Mutations in a minibinder against ribosomal RNA large subunit methyltransferase H

The target was ribosomal RNA large subunit methyltransferase H from Ureaplasma parvum serovar 3.

Target sequence: MMIKIISVGKLKQKAFVDLINDYLKRINHYLKCQEIVVSDEPEPVQISNKSLEQIKSKEASKIFKNINQNDFVIALIIESNIISSETLAKKIQQWLNTFSHDICFIIGGSNGLHESIYERANYHLSMSKMTFAHGLAKVMLCEQIYRALSILNNGKYHK

Starting binder: MIRVRMRRVRLGGVELRIEKPDGKVKPFIYDPDDDPDVLRHILRNIVRGQSPEDAERAYRELVREFRKHFSGEARRRILERLEELFEEVLEEFR

Modelled complex:
């Protein structure tokens, strides 16, 4: 059993990549955690609801290849459960104690996630009502997962 | 047809299992203290792709499970919220 962090699109900013790798190393001291990056789809010249649906659908297909049927899936979304760091720690502990398969956090690309991901998800998580740049949102997710594990293991990171 | 089963879990809250018509089971964790929006997500998973009659049947099963596992004011608030959300979700999938 491990945590999987599945994201869409390679990050190009070195600062985000370095921060994510640092938090992933810290997470791995507590629990096996794997980052999985699926490729994003090219933006169309003319953006429409139909073209965005097709882009998101193709990205979702790539995400689904990395999710097993019994995995517990958490999809990040703005309009959903906003919880404290302490509550996230409690939830991670509940999931780890209740389920024996992998726990998958899913964060979308610049166009968001396809509805099929939200349908598949067992939990919808929001970190804020604000919108953040994709790379920064991914850094924050990794940091919050690390913070949760530190709380569960009586670490001093969370004050 | 959709089946709904619920059990208490160690760290508070309940595990709720929704068995889809194809036999696949999707689990949810619900804690009334922490999870204000999870009920809508659960209801969407009950209603999507179902006839109004089948959705109503699954909803009644869900209500029975909540009645079994919650009591007092918590049960009253949960059931009241479920009724409001079910009407909204039915309209969403109309």
């Amino acid at each position: 059993m491990m945590i999987k962090i599945i994201s869409v699109g390679k990050l190009k900013q070195k600062a985000f990549v370095d921060l994510i790798n640092d938090y992933l190393k810290r997470i791995n001291h507590y629990l096996k955690c794997q980052e999985i990056v699926v490729s994003d789809e090219p933006e169309p010249v003319q953006i429409s609801n139909k073209s965005l649906e097709q882009i998101k659908s193709k990205e979702a297909s790539k995400i689904f290849k990395n999710i097993n049927q019994n995995d517990f899936v958490i999809a990040l979304i703005i309009e959903s459960n906003i919880i404290s760091s302490e509550t996230l720690a409690k939830k991670i502990q509940q999931w780890l104690n209740t389920f024996s398969h992998d726990i998958c956090f899913i964060i979308g690309g610049s166009n968001g996630l396809h509805e099929s991901i939200y349908e598949r998800a067992n939990y919808h998580l929001s970190m804020s009502k604000m919108t953040f740049a994709h790379g920064l949102a991914k850094v924050m997710l990794c940091e919050q997962i690390y913070r949760a594990l530190s709380i569960l293991n009586n670490g001093k990171y969370h004050k | 047809m959709i089946r709904v089963r619920m059990r208490r879990v160690r760290l508070g809250g309940v595990e709720l299992r929704i068995e889809k018509p194809d036999g696949k089971v999707k689990p949810f964790i619900y804690d009334p203290d922490d999870d204000p929006d999870v009920l809508r997500h659960i209801l969407r998973n009950i209603v999507r792709g179902q006839s109004p009659e089948d959705a109503e049947r699954a909803y009644r099963e869900l209500v029975r499970e909540f009645r079994k596992h919650f009591s007092g004011e918590a049960r009253r608030r949960i059931l009241e919220r479920l009724e409001e959300l079910f009407e909204e979700v039915l309209e969403e999938f109309r």

Every structure and every effect on binding described here was computed, and none was measured.

1. With the starting binder as the template, p.Lys26Tyr gave a far poorer predicted binder. Lys26, on the binder's third strand, had hydrogen-bonded to the backbone of target Glu119 and rested against target Arg120. The variant could not be placed reliably on the target. A rigid aromatic ring probably could not reach that backbone as the flexible lysine had.

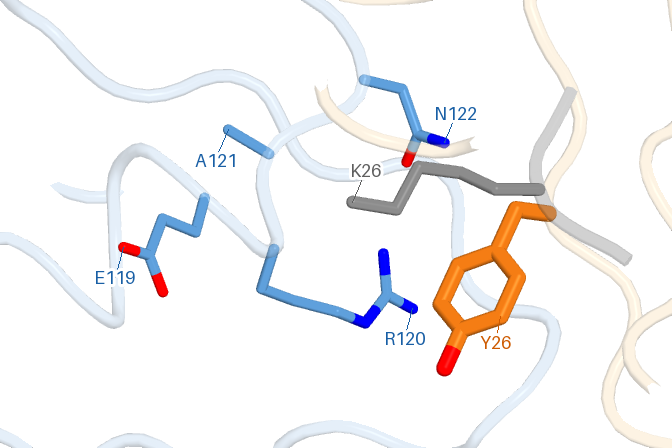
The p.Lys26Tyr site, with the old side chain in gray, the new one in orange, and target Glu119, Arg120, Ala121 and Asn122 in blue. Each close-up shows one of several predicted models, with close polar atoms joined by dashes; a bond that most other predictions lack is treated as absent in the text.

2. Predicted affinity increased with p.Leu16Ile + p.Lys24Arg + p.Asp31Asn, and this variant became the template. In a binder loop, position 31 traded a salt bridge with target Lys90 for a hydrogen bond to target Gln94. Binder Arg24 only grazed target Gln69, where lysine had packed, and position 16 made no lasting contact with either side chain. Elsewhere, a backbone hydrogen bond to target Gln94 passed from binder Gly12 to Arg10, binder Leu11 gained packing against target Lys90, and binder Val38 lost its contact with target Tyr123. No single mutation could be credited.

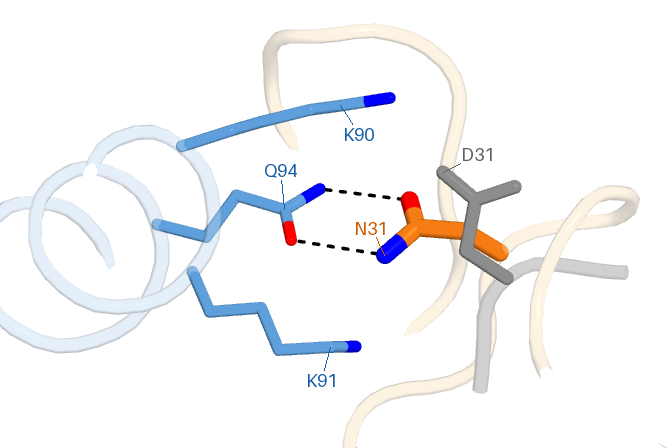
The p.Asp31Asn site beside target Lys90, Lys91 and Gln94.

3. The calculation strongly disfavored p.Arg10Gly + p.Asp35Asn + p.Asp37His, so the template stayed. Binder Arg10 had made a backbone hydrogen bond to target Gln94, while both aspartates had only brushed target Asn81. No dependable complex emerged. Glycine may have loosened the binder's first strand, or the loss of two negative charges may have mattered.

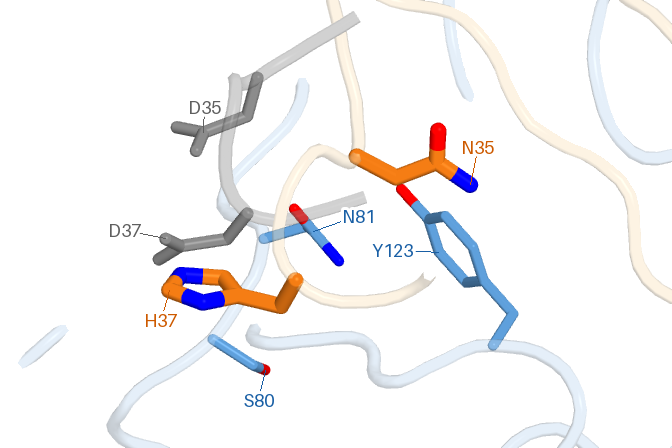
The p.Asp35Asn and p.Asp37His sites with target Ser80, Asn81 and Tyr123.

4. On its own, p.Glu15Val was predicted to impair binding severely and was dropped. Glu15, on the binder's second strand, had made only glancing contact with target Thr98 and Phe99, and the variant's placement was uncertain. Such faint contacts did not explain so large a loss.

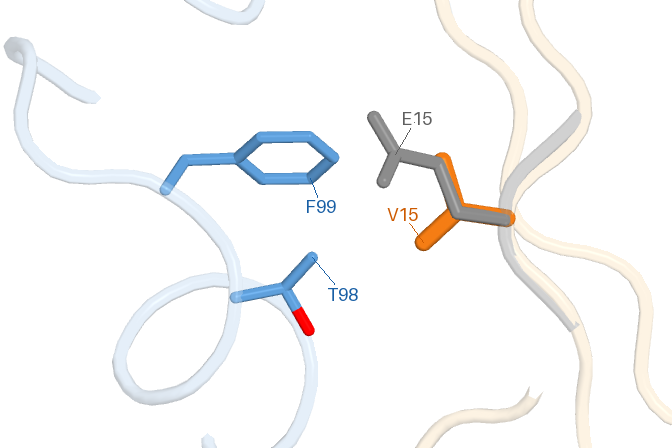
The p.Glu15Val variant overlaid on the template's pose, near target Thr98 and Phe99.

5. Predicted affinity decreased sharply with p.Arg7Gln, and the template was kept. Arg7, on the binder's first strand, had just reached target Thr98. Glutamine made no persistent contact, and binder Glu15 now packed against that threonine. These small shifts hardly accounted for the result, although the arginine's charge may have helped organize neighboring binder side chains.

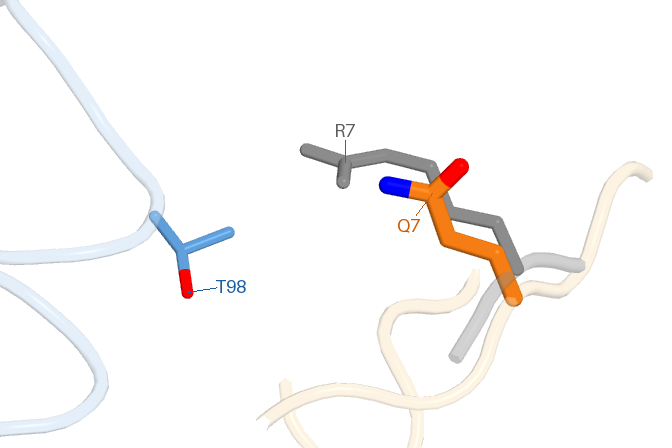
The p.Arg7Gln site with target Thr98.

6. The mutation p.Glu15Ala produced a much poorer predicted binder and was set aside. The glutamate had merely skimmed target Thr98 and Phe99, yet no reliable complex was found without it. Since both small alanine and strand-friendly valine fared badly, the glutamate's charge or polarity may have mattered, perhaps within the binder itself.

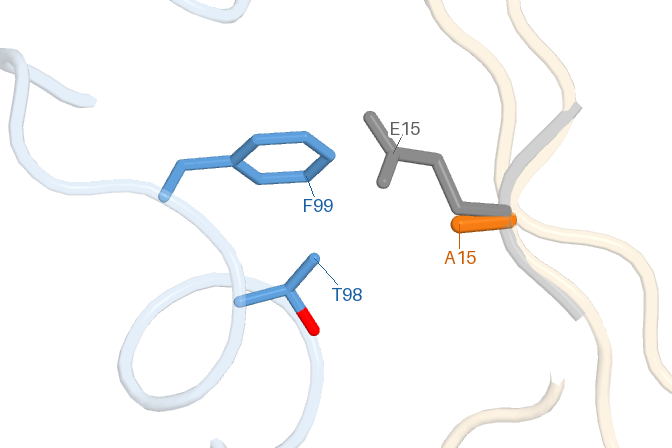
The p.Glu15Ala variant superposed on the template's pose, with target Thr98 and Phe99.

7. Together, p.Lys26Ala + p.Asn31Asp + p.His41Glu were heavily disfavored by the calculation and were not kept. All three original residues had made hydrogen bonds: Lys26 to the backbone of target Glu119, Asn31 to target Gln94, and His41 to the backbone of target Ala121. His41, on the binder's first helix, had also leaned on target His124. The variant had no trustworthy placement. Alanine and charged carboxylates cannot donate side-chain hydrogen bonds, a plausible cause, though the individual effects were not separated.

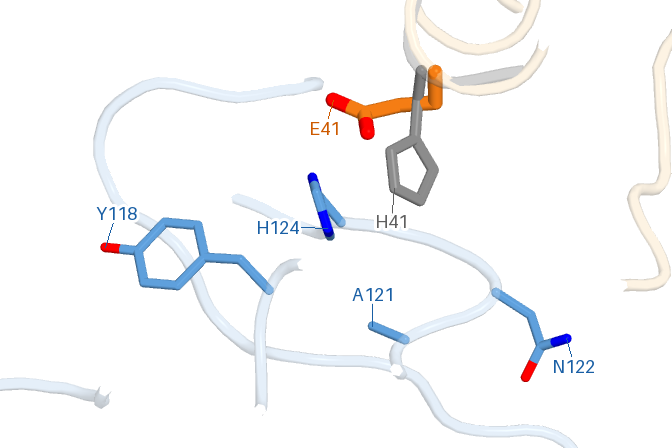
The p.His41Glu site, overlaid on the template's pose, with target Tyr118, Ala121, Asn122 and His124.

8. This round tried p.Pro27Trp + p.Phe28Tyr + p.Ile29Glu, and predicted affinity decreased steeply, leaving the template unchanged. Binder Pro27 had packed against target Phe99 and made a backbone hydrogen bond to target Asn122, which binder Phe28 also touched. Binder Ile29 had lain against target Thr98 and Phe99. The new contacts could not be modelled with confidence. A charge beside the target's phenyl ring, or a bulky indole in place of compact proline, could each have disturbed the third strand's fit.

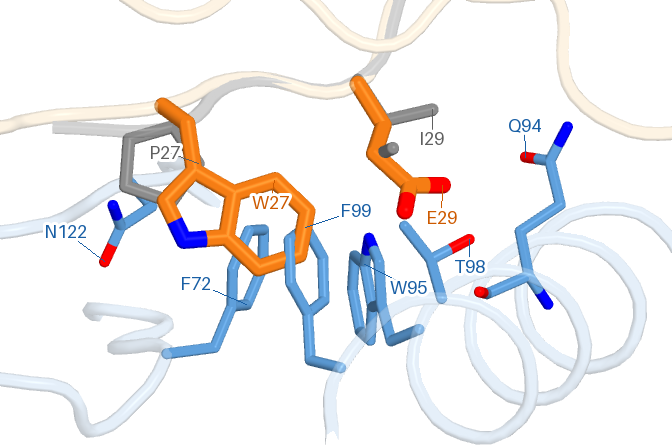
The p.Pro27Trp and p.Ile29Glu sites, laid onto the template's pose, with target residues including Trp95, Thr98, Phe99 and Asn122.

9. A far poorer predicted binder came from p.Asn31Arg, which was discarded. The asparagine had hydrogen-bonded to target Gln94, whereas the arginine variant found no well-defined position. A long, positive side chain was probably ill suited to the neighborhood of target Lys90 and Lys91.

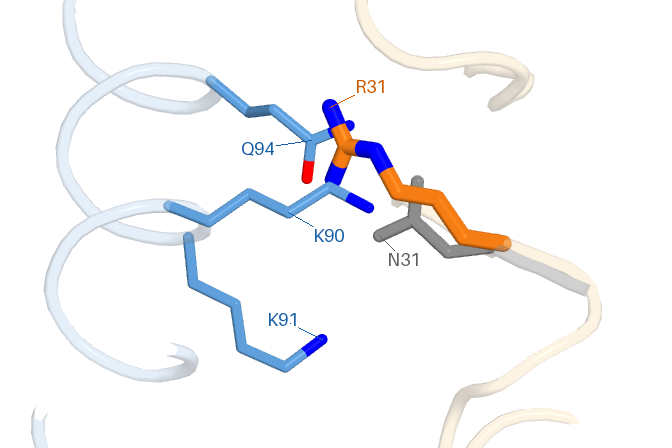
The p.Asn31Arg variant in the template's pose, beside target Lys90, Lys91 and Gln94.

10. The combination p.Pro27Tyr + p.Asn31Asp + p.His41Glu was predicted to impair binding greatly, and the template stood. It replaced the binder residues that had met target Phe99 and Asn122, Gln94, and Ala121 and His124, respectively, and yielded no credible complex. Two mutations were shared with round 7, which cast suspicion on that pair without clearing the tyrosine.

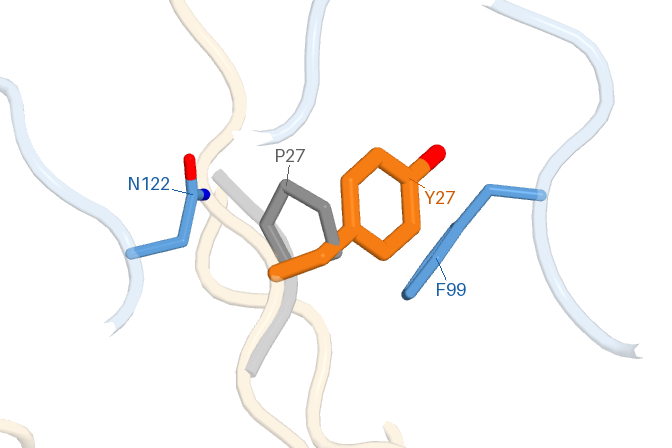
The p.Pro27Tyr site, superposed on the template's pose, with target Phe99 and Asn122.

11. The single mutation p.Ile29His was strongly disfavored by the calculation and went no further. Isoleucine had supplied a branched hydrocarbon surface to target Thr98 and Phe99, and with histidine the binding arrangement became uncertain. A flat, polar ring was likely a poor match for this largely nonpolar patch.

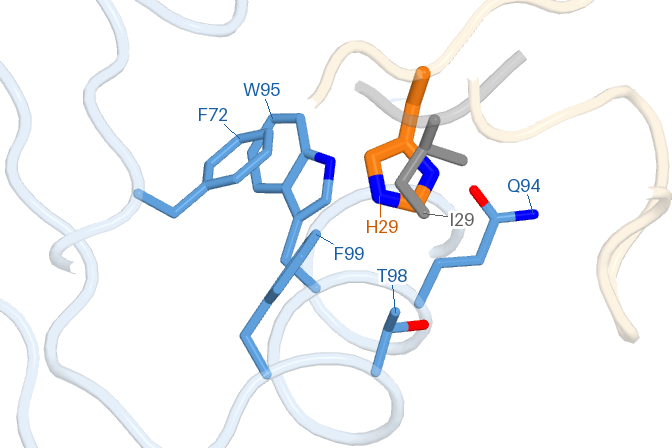
The p.Ile29His site among target Phe72, Gln94, Trp95, Thr98 and Phe99.

12. With p.Ile29Leu + p.Asn45Gln + p.Glu61Arg, predicted affinity decreased by a wide margin, so none was carried forward. Binder Ile29 had packed against target Thr98 and Phe99, binder Asn45 had scarcely touched target Glu119, and binder Glu61 had no stable target partner. The variant could not be positioned with confidence. Leucine keeps the hydrocarbon character, so isoleucine's shape may have mattered, but either helix mutation could also have been responsible.

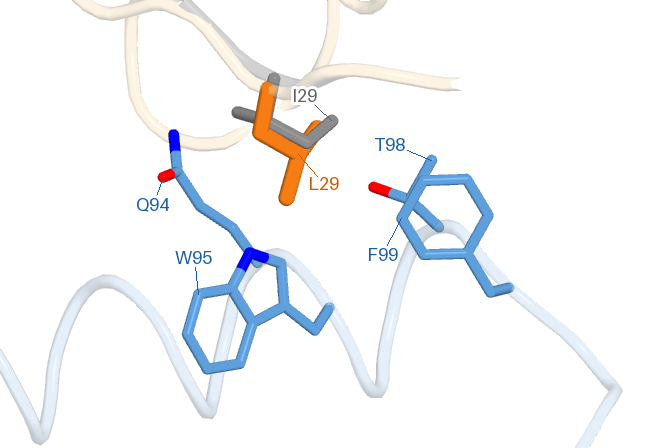
The p.Ile29Leu site, overlaid on the template's pose, with target Gln94, Trp95, Thr98 and Phe99.

13. The variant p.Phe28Tyr + p.Asp34Leu + p.Asp37Asn was a much poorer predicted binder than the template, which was retained. Binder Phe28 had rested on target Asn122, binder Asp34 had formed a salt bridge with target Lys91, and binder Asp37 had lightly touched target Asn81. No reliable arrangement was obtained. Leucine cannot form that salt bridge, a possible cause, although the added hydroxyl at position 28 had also featured in round 8.

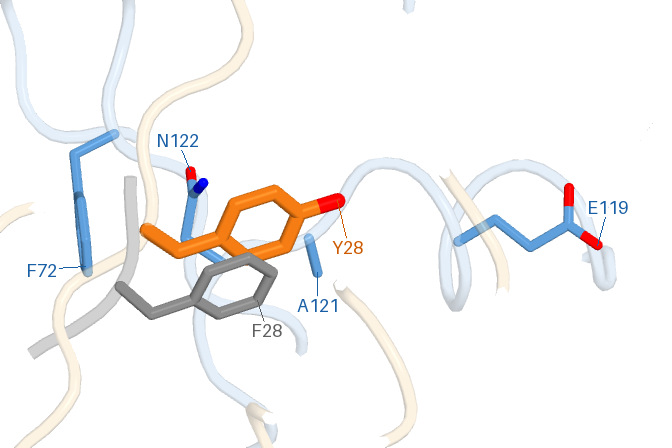
The p.Phe28Tyr site with target Phe72, Glu119, Ala121 and Asn122.

14. The calculation heavily disfavored p.Arg10Tyr, and arginine stayed. It had made a backbone hydrogen bond to target Gln94, and the variant's contacts could not be established. Tyrosine has the same backbone groups, so that bond alone did not explain the loss. Arginine's charge or reach may have contributed, which would also fit the glycine variant in round 3.

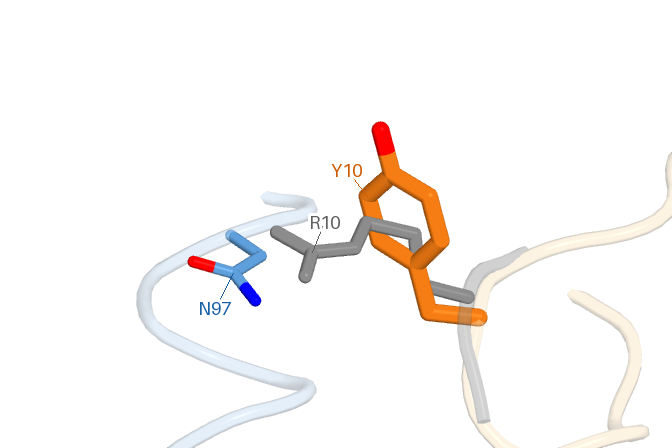
The p.Arg10Tyr variant laid onto the template's pose, near target Asn97.

15. The mutation p.Pro32Ala was predicted to improve binding, and the variant became the template. Neither proline nor alanine made steady contact with the target from this loop position, but nearby binder Asp35 now packed against target Asn81. Proline's ring restricts the backbone, so removing it may have let the loop settle more closely against the target.

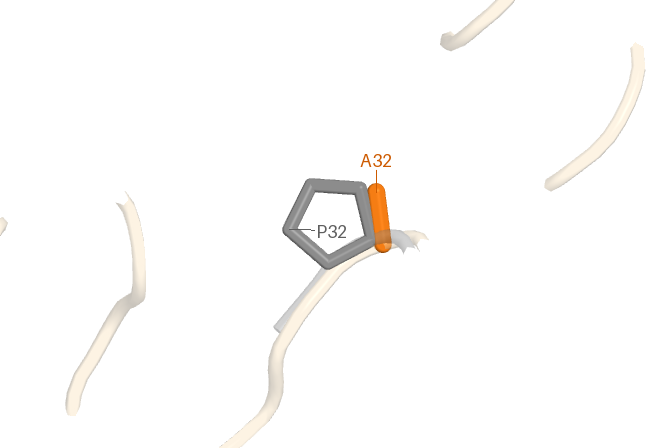
The p.Pro32Ala site, with no target residue close enough to be drawn.

16. Against this new template, p.Asn31Gln greatly decreased predicted affinity and was not adopted. Asparagine had hydrogen-bonded to target Gln94, while the glutamine variant gave no dependable complex. Glutamine carries the same amide one methylene farther out. Taken with the arginine result, this suggested that side-chain length mattered here, beyond any effect of charge.

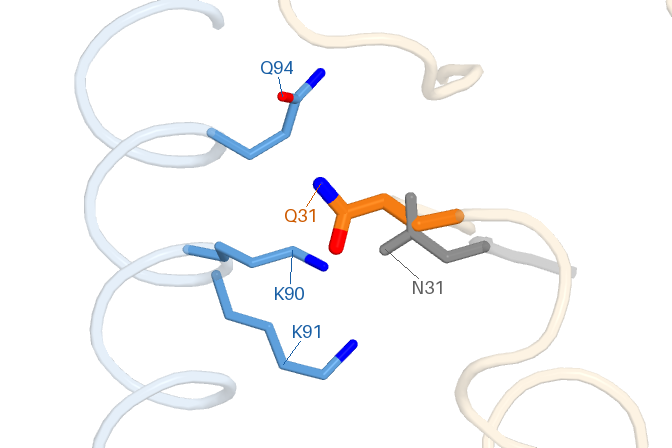
The p.Asn31Gln site beside target Lys90, Lys91 and Gln94.

The best design overall came from round 15 and carried p.Leu16Ile + p.Lys24Arg + p.Asp31Asn + p.Pro32Ala. It was a far better predicted binder than the starting design, and its interface was modelled with confidence.

Final binder: MIRVRMRRVRLGGVEIRIEKPDGRVKPFIYNADDDPDVLRHILRNIVRGQSPEDAERAYRELVREFRKHFSGEARRRILERLEELFEEVLEEFR

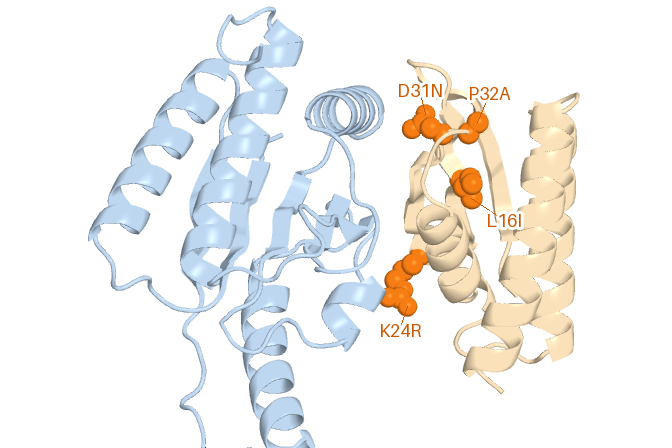
The whole final complex, with the target in pale blue, the binder in pale orange, and side chains that differ from the start as orange spheres.

The predictions favored a binder whose third strand fitted the target closely. Binder Lys26 offered a flexible hydrogen-bond donor to the backbone of target Glu119 and Arg120. Compact Pro27 and aromatic Phe28 of the binder together covered target Phe99 and Asn122, and its branched, nonpolar Ile29 lay against target Trp95, Thr98 and Phe99. Of these four positions, only 26 and 29 were tested singly.

In the following loop, the favored design had a short amide at binder position 31 for target Gln94, an acid at 34 for target Lys91, and alanine in place of proline at 32. Binder Arg10 and Leu11 engaged the target helix from Lys90 to Asn97. Binder His41 met target Ala121 and His124, and binder Arg48, never varied, formed salt bridges with target Glu115 and Glu119.

The predictions argued against tyrosine at binder positions 10 and 26, a polar ring at 29, and longer side chains at 31. They also favored keeping the binder's charged Arg7 and Glu15, whose replacement was costly even though both had hardly touched the target.